The target is the tail assembly chaperone from Typhavirus, possibly a single domain of it.

Target sequence: MITVEPGRAKDPAHVKSIWIHRPDHLPQLVGVLVKRVGTGDERTGWTIELTPQLQDRLTDQQKLHLKHVTGRFPNRTEGEHGAAVVVGMLLSWWMANQLPRNTFDDLETAVR

Starting nanobody, numbered sequentially rather than by an antibody scheme: EVQLVESGGGLVQAGGSLRLSCVASGIDVSRNLLAWYRQPPGNERDWVATIFRDTIDYADSVKGRFTVSRDNAKNTLYLQMNSLEPEDTATYYCWDLFNRIWGQGTLVTVSS

This is the structural model for those sequences.
């Protein structure tokens, strides 16, 4: 038989987890880069999607700044570059006290 | 506490249909990236389908036979499985990527 205990799921090929790496912290999950199939006038492309918890903690101004550096990317590699920019912006805001110290504390860590 | 509970598994003849349910608590299924995975006996867990907002994606092996849907009022994810084959025999799991949490699984057995 048997039944095998479920292991960690691999991310599907159309999804890549985005982790923030702060000094002296384990990596924490801030969102995903996900391929979204185009419909109507939208092209198929990769988008950066932050977790709902994190989105709810950003100011409208911070969300606007993220929007200016993100979009629907034509391929995974361009999306990964965009994700690095987004993580850098989040880290910069956190280090400059433009996000509360506890902003990331309840997000999923790389180690359970 | 985030919890996912699958149901609807059972024994079915080849060519038959089943509908699986995944009831979520502690998250909003409309704001999270959710997926169905399956683990055939003695094998690794395989991705089946992902739903995020208006984007649904399927593994090639189930495309055209399986349909994912969501009922936001019941906070429930569904997997409609049609034209079942013996190769679809597996424990089916619901998964929430942002919280990295699994349901307990529901066994589907397809007899030839």
């Amino acid at each position: 038989m048997i039944t095998v205990e479920p292991g960690r799921a691999k991310d599907p090929a159309h999804v890549k987890s985005i982790w923030i790496h702060r000094p002296d912290h384990l990596p924490q999950l801030v969102g995903v880069l996900v391929k979204r199939v185009g419909t109507g006038d939208e092209r198929t492309g990769w988008t950066i999607e932050l977790t709902p918890q994190l989105q709810d903690r950003l100011t409208d101004q911070q969300k606007l700044h993220l929007k200016h550096v993100t979009g629907r990317f034509p391929n995974r590699t361009e999306g990964e570059h965009g994700a690095a920019v987004v993580v850098g912006m989040l880290l910069s805001w956190w280090m400059a006290n433009q996000l509360p110290r506890n902003t990331f504390d309840d997000l999923e860590t790389a180690v359970r | 506490e985030v919890q996912l509970v699958e149901s609807g598994g059972g024994l079915v003849q080849a060519g038959g249909s089943l509908r699986l349910s995944c009831v979520a608590s502690g998250i909003d299924v409309s704001r999270n990236l959710l997926a169905w995975y399956r683990q055939p006996p003695g094998n690794e867990r395989d991705w089946v389908a992902t739903i995020f907002r208006d984007t649904i994606d399927y593994a090639d092996s189930v495309k055209g036979r399986f349909t994912v849907s969501r009922d936001n009022a019941k906070n429930t994810l569904y997997l409609q499985m049609n034209s079942l084959e013996p190769e679809d025999t597996a424990t089916y799991y619901c998964w929430d990527l942002f919280n990295r949490i699994w349901g307990q699984g529901t066994l589907v057995t397809v007899s030839s």

All structures and binding outcomes here are computed predictions, and none has been tested by experiment.

The first variant changes the nanobody's CDR2 with T50->Y and R53->Q, and predicted binding is improved. The threonine hydrogen-bonds to target H14, whereas the larger tyrosine packs against target P12 and V15. The arginine forms a salt bridge with target E49 but lies near the positive target R36, to which the neutral glutamine can hydrogen-bond. Either change may be responsible. Both are kept in the best design so far, which is always the parent and the point of comparison for the next variant.

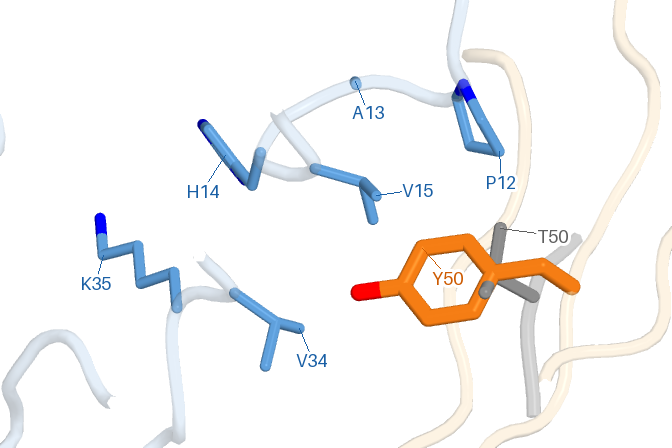
T50->Y near target P12, H14 and V15, with the old side chain gray, the new one orange and target residues blue. Only one of the repeated predictions is pictured each time, with dashes for its possible hydrogen bonds; the text goes by what most predictions agree on, which may be fewer bonds.

F52->W, also in CDR2, is predicted to be strongly deleterious. The phenylalanine rests against target V34, R36 and E49, while the tryptophan variant has no reliable docking arrangement. The larger ring may not fit this space, and phenylalanine stays.

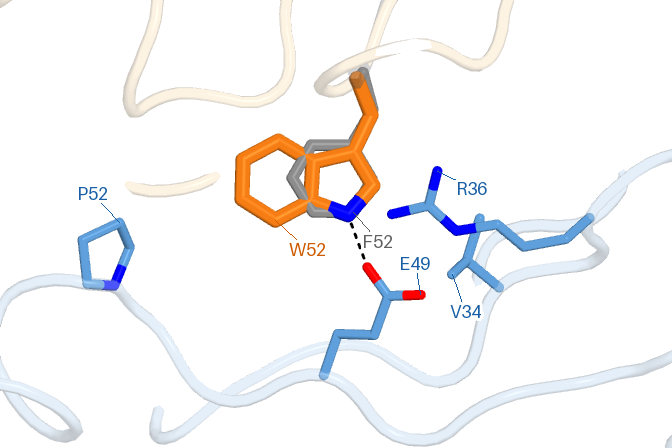
F52->W beside target V34, R36 and E49.

With F98->S and R100->M in CDR3, predicted binding is greatly reduced. Binder F98 covers target G31, V32, T51 and P52, and R100 lies against target W19. Serine gives up a broad nonpolar surface and methionine a charge, but the model cannot place the variant confidently, and neither loss can be singled out. Both changes are dropped.

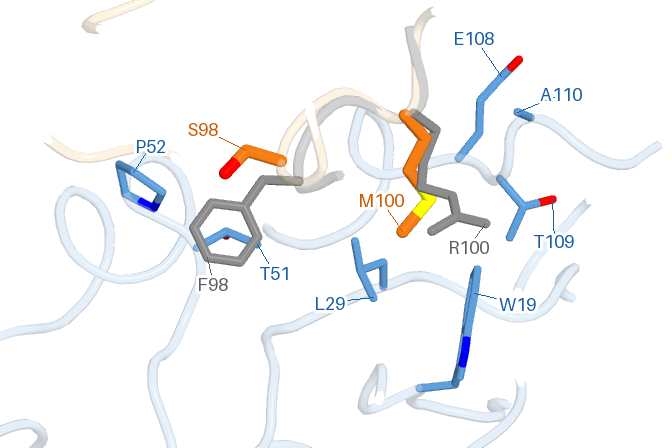
F98->S and R100->M overlaid on the earlier pose, near target W19, T51 and P52.

Combining Y50->T with F52->W also reduces predicted binding sharply, leaving no dependable pose. The tyrosine that meets target P12 and V15 is removed, but tryptophan is damaging enough alone that the threonine's share is unknown. The pair is discarded.

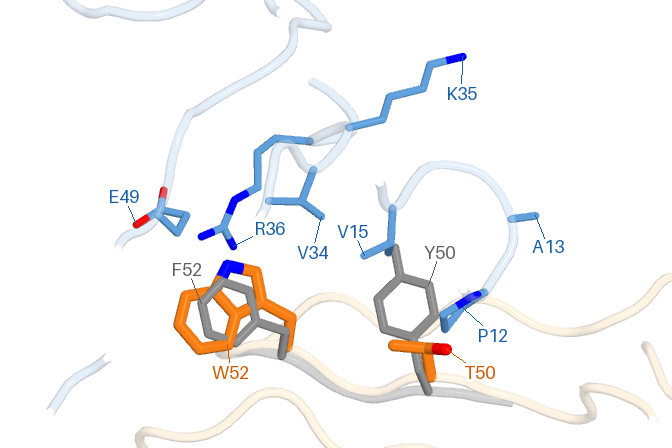
Y50->T and F52->W overlaid on the earlier pose, near target P12, V15, V34 and R36.

Y50->L with F98->Y is predicted to be highly deleterious and is not retained. Leucine shortens the side chain facing target P12 and V15, while tyrosine adds a hydroxyl to the ring on target V32 and P52. Either could disturb the packing, but the modelled complex is too uncertain to show which.

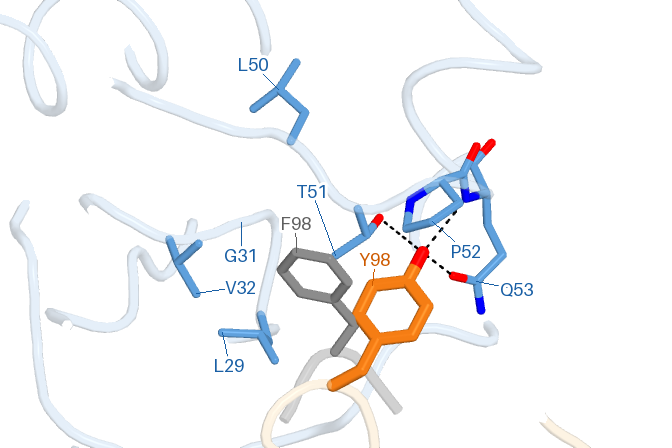
F98->Y beside target G31, V32, T51 and P52.

Next come N32->F in CDR1 and F98->M in CDR3, for which predicted binding is reduced. The asparagine only grazes target P52, and its replacement packs on target P52 and Q53. Methionine, however, keeps only target V32 and T51 from the patch that F98 covers, and binder L97 slips off target V32. Weaker CDR3 packing plausibly outweighs the CDR1 gain, and neither change is kept.

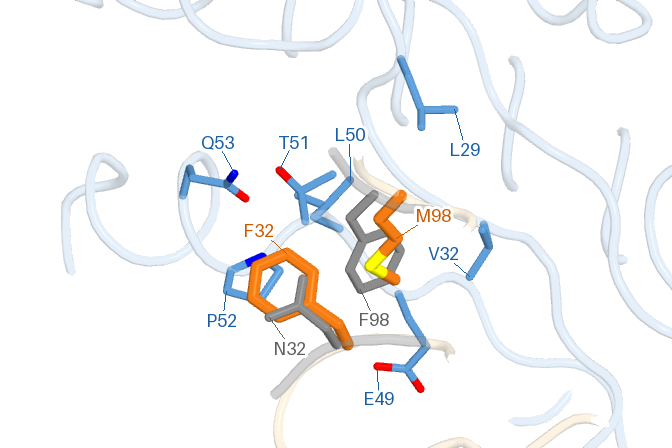
N32->F and F98->M near target V32, T51, P52 and Q53.

For Y50->F and D57->G, both in CDR2, the predicted effect is strongly deleterious, with no settled pose. One change removes a hydroxyl from the ring on target P12 and V15. The other removes a side chain that merely brushes target A13 and H14. A lost polar group or a more flexible backbone could be to blame, and the pair is set aside.

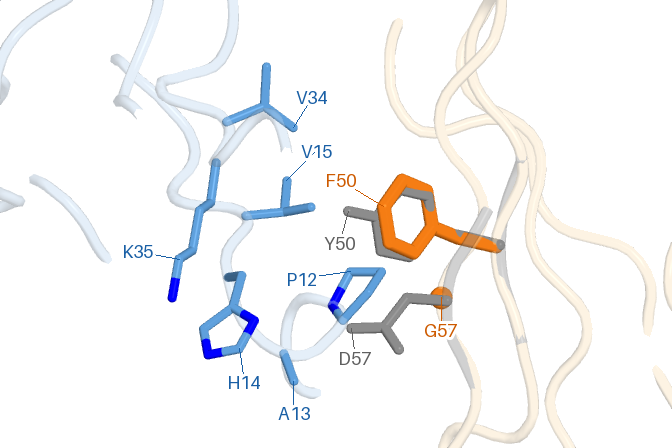
Y50->F and D57->G overlaid on the earlier pose, near target P12, A13, H14 and V15.

Predicted binding is again much reduced with D57->R and F98->P, which are also dropped. Arginine reverses a charge at the edge of the interface, while proline removes the ring on target V32 and P52 and constrains the CDR3 backbone. The second seems the greater disturbance, though no trustworthy pose is available to check this.

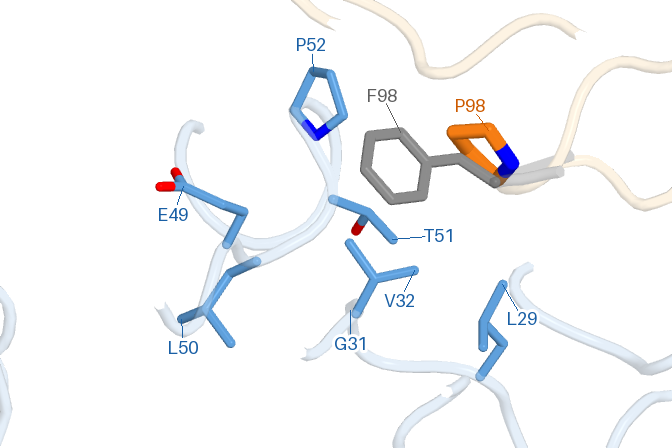
F98->P overlaid on the earlier pose, near target V32, T51 and P52.

The CDR3 pair W95->N and R100->L is predicted to be markedly deleterious and goes no further. Neither tryptophan nor asparagine at 95 touches the target consistently. Leucine at 100 packs on target L29 and E108 instead of W19, while binder F52 loses target V34 and L97 loses target V32. Other contacts form, so the size of the loss is not readily explained. W95 may help support the loop.

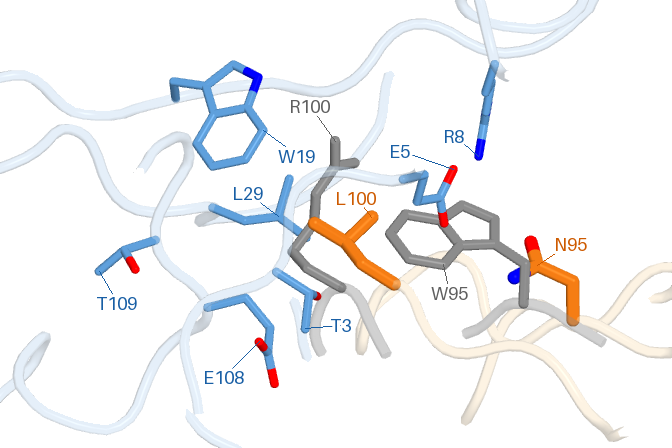
W95->N and R100->L near target R8, W19, L29 and E108.

Q53->R alone restores the starting residue, and predicted binding is reduced. The salt bridge to target E49 returns, but a positive charge again sits near target R36, replacing the glutamine's hydrogen bond. Binder F52 also loses its contact with that arginine. Repulsion appears to cost more than the salt bridge supplies, so glutamine stays.

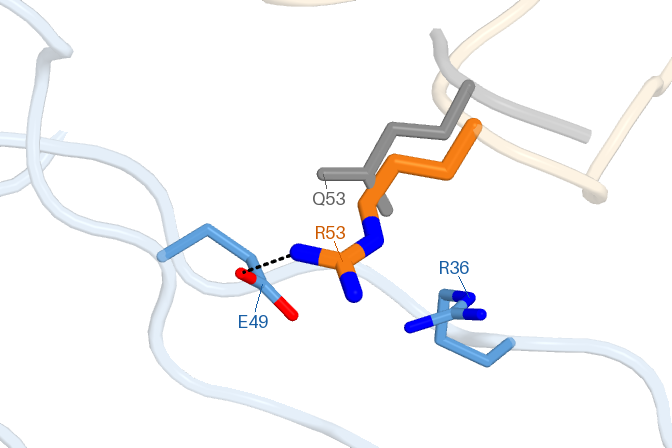
Q53->R beside target R36 and E49.

The single change Y50->S greatly reduces predicted binding and leaves the docking uncertain. Serine has a hydroxyl but lacks the reach and surface that tyrosine offers target P12 and V15. A hydroxyl alone is apparently insufficient here, and tyrosine remains.

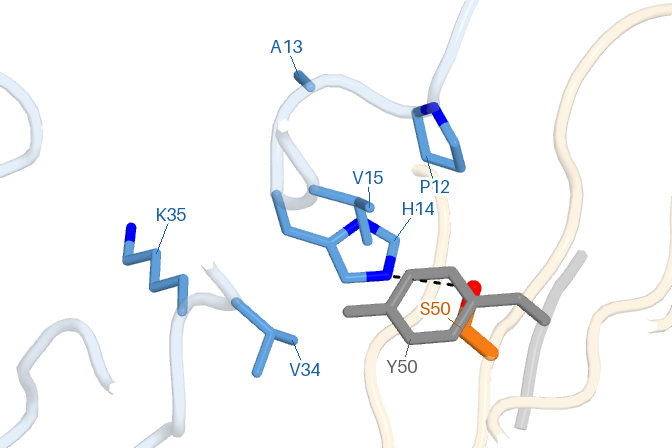
Y50->S near target P12, H14 and V15.

W95->K with L97->I, in CDR3, is predicted to be deleterious. Lysine brings a positive charge close to target R8, where tryptophan makes no lasting contact. Leucine packs on target L29 and V32, whereas isoleucine only skims target L29 and E108. Repulsion and looser packing may both contribute, and neither change is adopted.

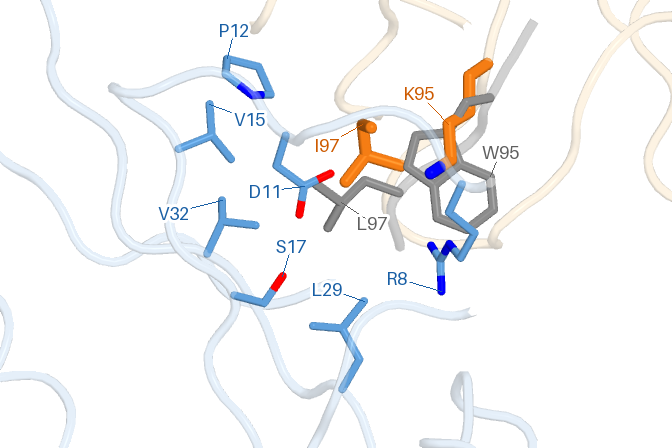
W95->K and L97->I near target R8, L29 and V32.

With F52->H and L97->S, predicted binding is severely reduced and no convincing complex emerges. Smaller, more polar residues replace the ring on target V34, R36 and E49 and the leucine on target L29 and V32. Losing packing in two loops at once is a likely cause, and the variant is discarded.

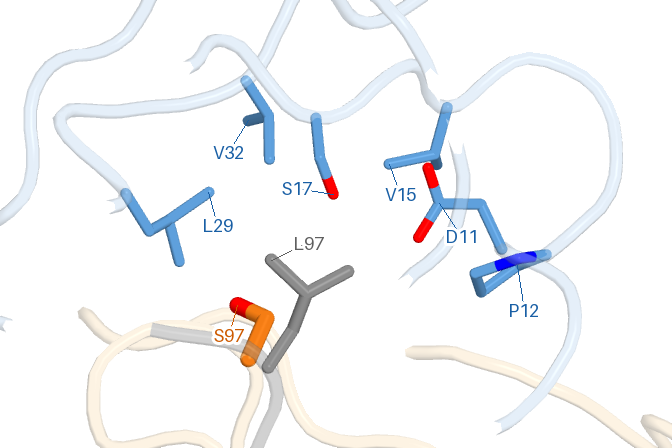
L97->S overlaid on the earlier pose, near target L29 and V32.

T55->N in CDR2 is predicted to be beneficial. Threonine hydrogen-bonds to target R36, while asparagine packs against that residue and hydrogen-bonds to the backbone of target K35. The amide's longer reach probably lets it engage the main chain, a less mobile partner than an arginine side chain. Although framework Y37 loses its packing on target K10, this becomes the best design so far.

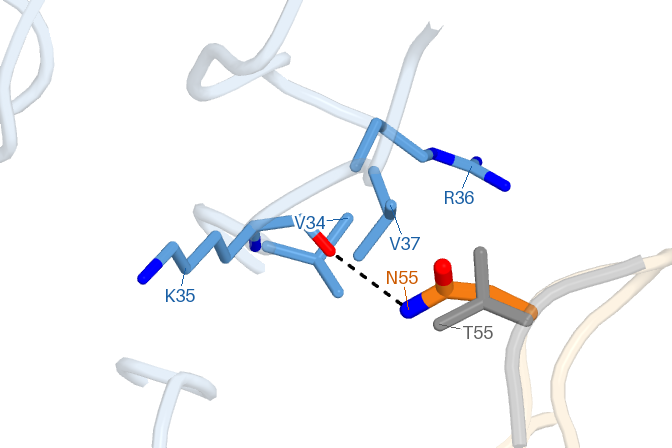
T55->N beside target K35, R36 and V37.

When Y50->L and N55->L are made together, predicted binding is greatly reduced. Leucine at binder position 50 keeps target P12 but loses V15. Leucine at 55 packs on target V34 and R36 but cannot replace the amide's bond to the target K35 backbone. Both losses may matter, and the parent is retained.

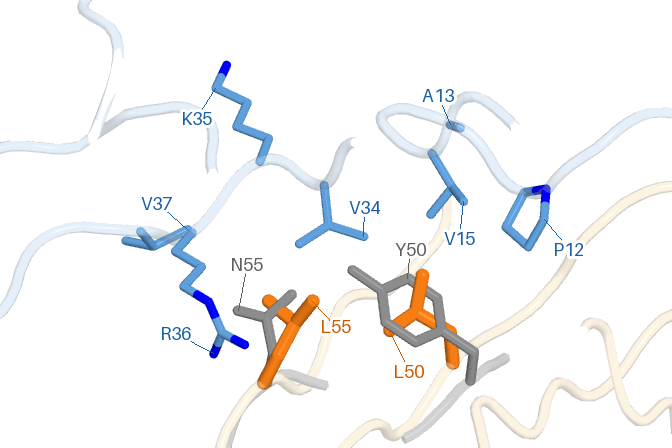
Y50->L and N55->L near target P12, V15, K35 and R36.

R31->M in CDR1 with N55->E in CDR2 proves strongly deleterious in the prediction and yields no reliable pose. Methionine cannot keep the arginine's salt bridge to target D56. Glutamate might seem suited to target R36, but unlike asparagine it cannot donate a hydrogen bond to a backbone carbonyl. Their effects cannot be separated, and both are dropped.

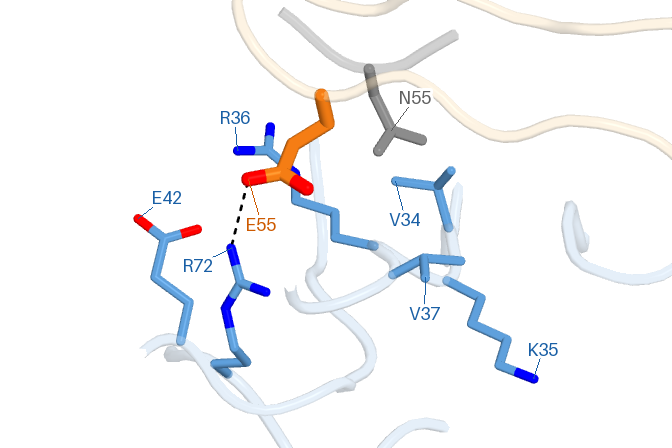
N55->E near target K35, R36 and V37.

With N32->Y in CDR1 and L97->E in CDR3, predicted binding is improved. Tyrosine turns a glancing contact with target P52 into packing and hydrogen-bonds to target Q53. Glutamate gives up target L29 but forms a salt bridge with target R8, while packing on target V15 and V32. Framework Y37 also shifts from target A9 and K10 to a hydrogen bond with R8. Either change could account for the gain, and both enter the best design so far.

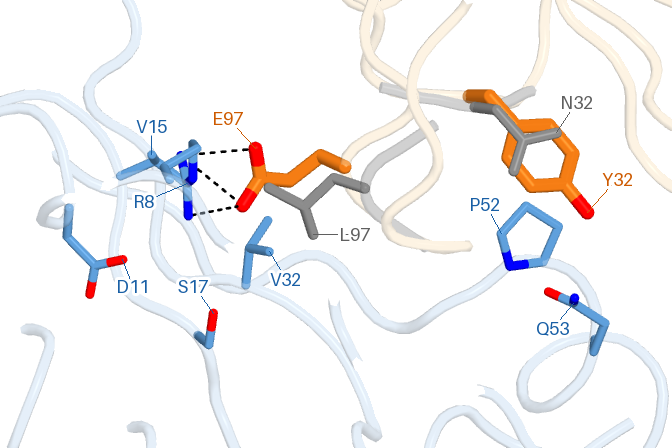
N32->Y and L97->E near target R8, V32, P52 and Q53.

On its own, N55->L is predicted to be deleterious. In this parent the asparagine hydrogen-bonds to the backbone of target V37. Leucine packs on target V34 and R36 but loses that bond, and binder L33 and Y50 both leave target V34. The backbone bond seems worth more than the added nonpolar contact, so asparagine stays.

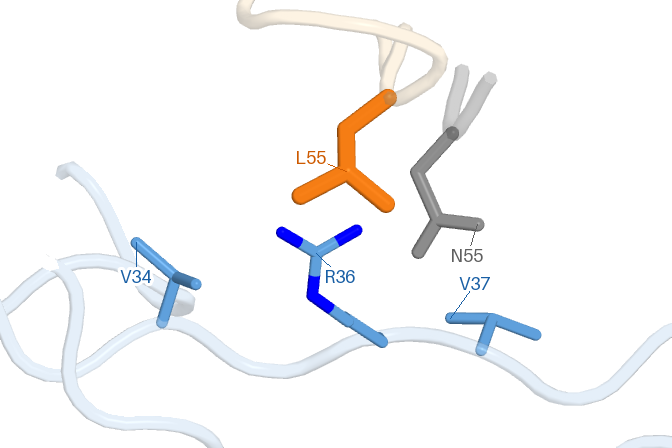
N55->L beside target V34, R36 and V37.

Restoring two starting residues with Y32->N and Y50->T reduces predicted binding substantially. Asparagine barely reaches target P52, and both binder 32 and N99 lose their hydrogen bonds to target Q53. Threonine contacts target H14, but lacks the tyrosine's packing on target V34 and its bond to the target K35 backbone in this parent. The result supports keeping the tyrosines without showing which matters more.

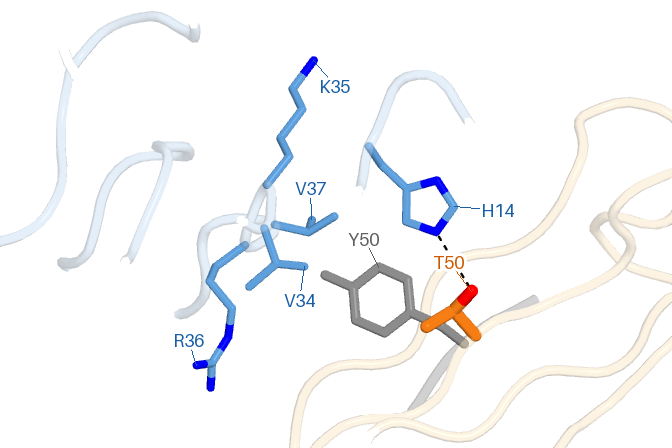
Y50->T near target H14, V34 and K35.

The best design overall carries N32->Y, T50->Y, R53->Q, T55->N and L97->E. Its predicted binding is greatly improved over the start, and its interface is modelled with confidence.

Final sequence: EVQLVESGGGLVQAGGSLRLSCVASGIDVSRYLLAWYRQPPGNERDWVAYIFQDNIDYADSVKGRFTVSRDNAKNTLYLQMNSLEPEDTATYYCWDEFNRIWGQGTLVTVSS

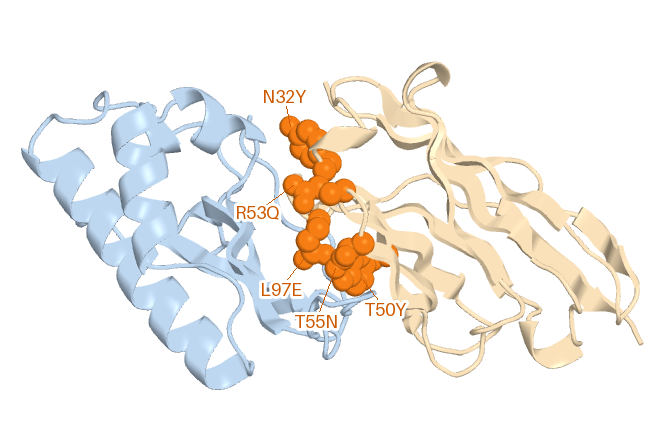
The final complex, with the target pale blue, the binder pale orange and side chains that differ from the start as orange spheres.

Against this target, the predictions favor aromatic packing surrounded by well-placed polar groups. In CDR2, they prefer tyrosine at 50, reaching target H14, V34 and the K35 backbone, and phenylalanine at 52, against target R36 and E49. Neutral amides suit binder 53 and 55, the first bonding to target R36 and the second to the neighboring backbone. Changes tested singly argue against serine at 50, tryptophan at 52, arginine at 53 and leucine at 55.

Elsewhere the evidence comes from paired changes and is less specific. The predictions favor keeping binder F98 on the target patch around V32 and P52, with tyrosine at binder 32 beside it and R31 paired with target D56. Near target R8 they favor glutamate at binder 97 and tryptophan at 95, while binder R100 lies on target W19 and pairs with target E5 in the final model. They generally disfavor shrinking the interface's aromatic side chains or adding positive charge beside target R8 or R36.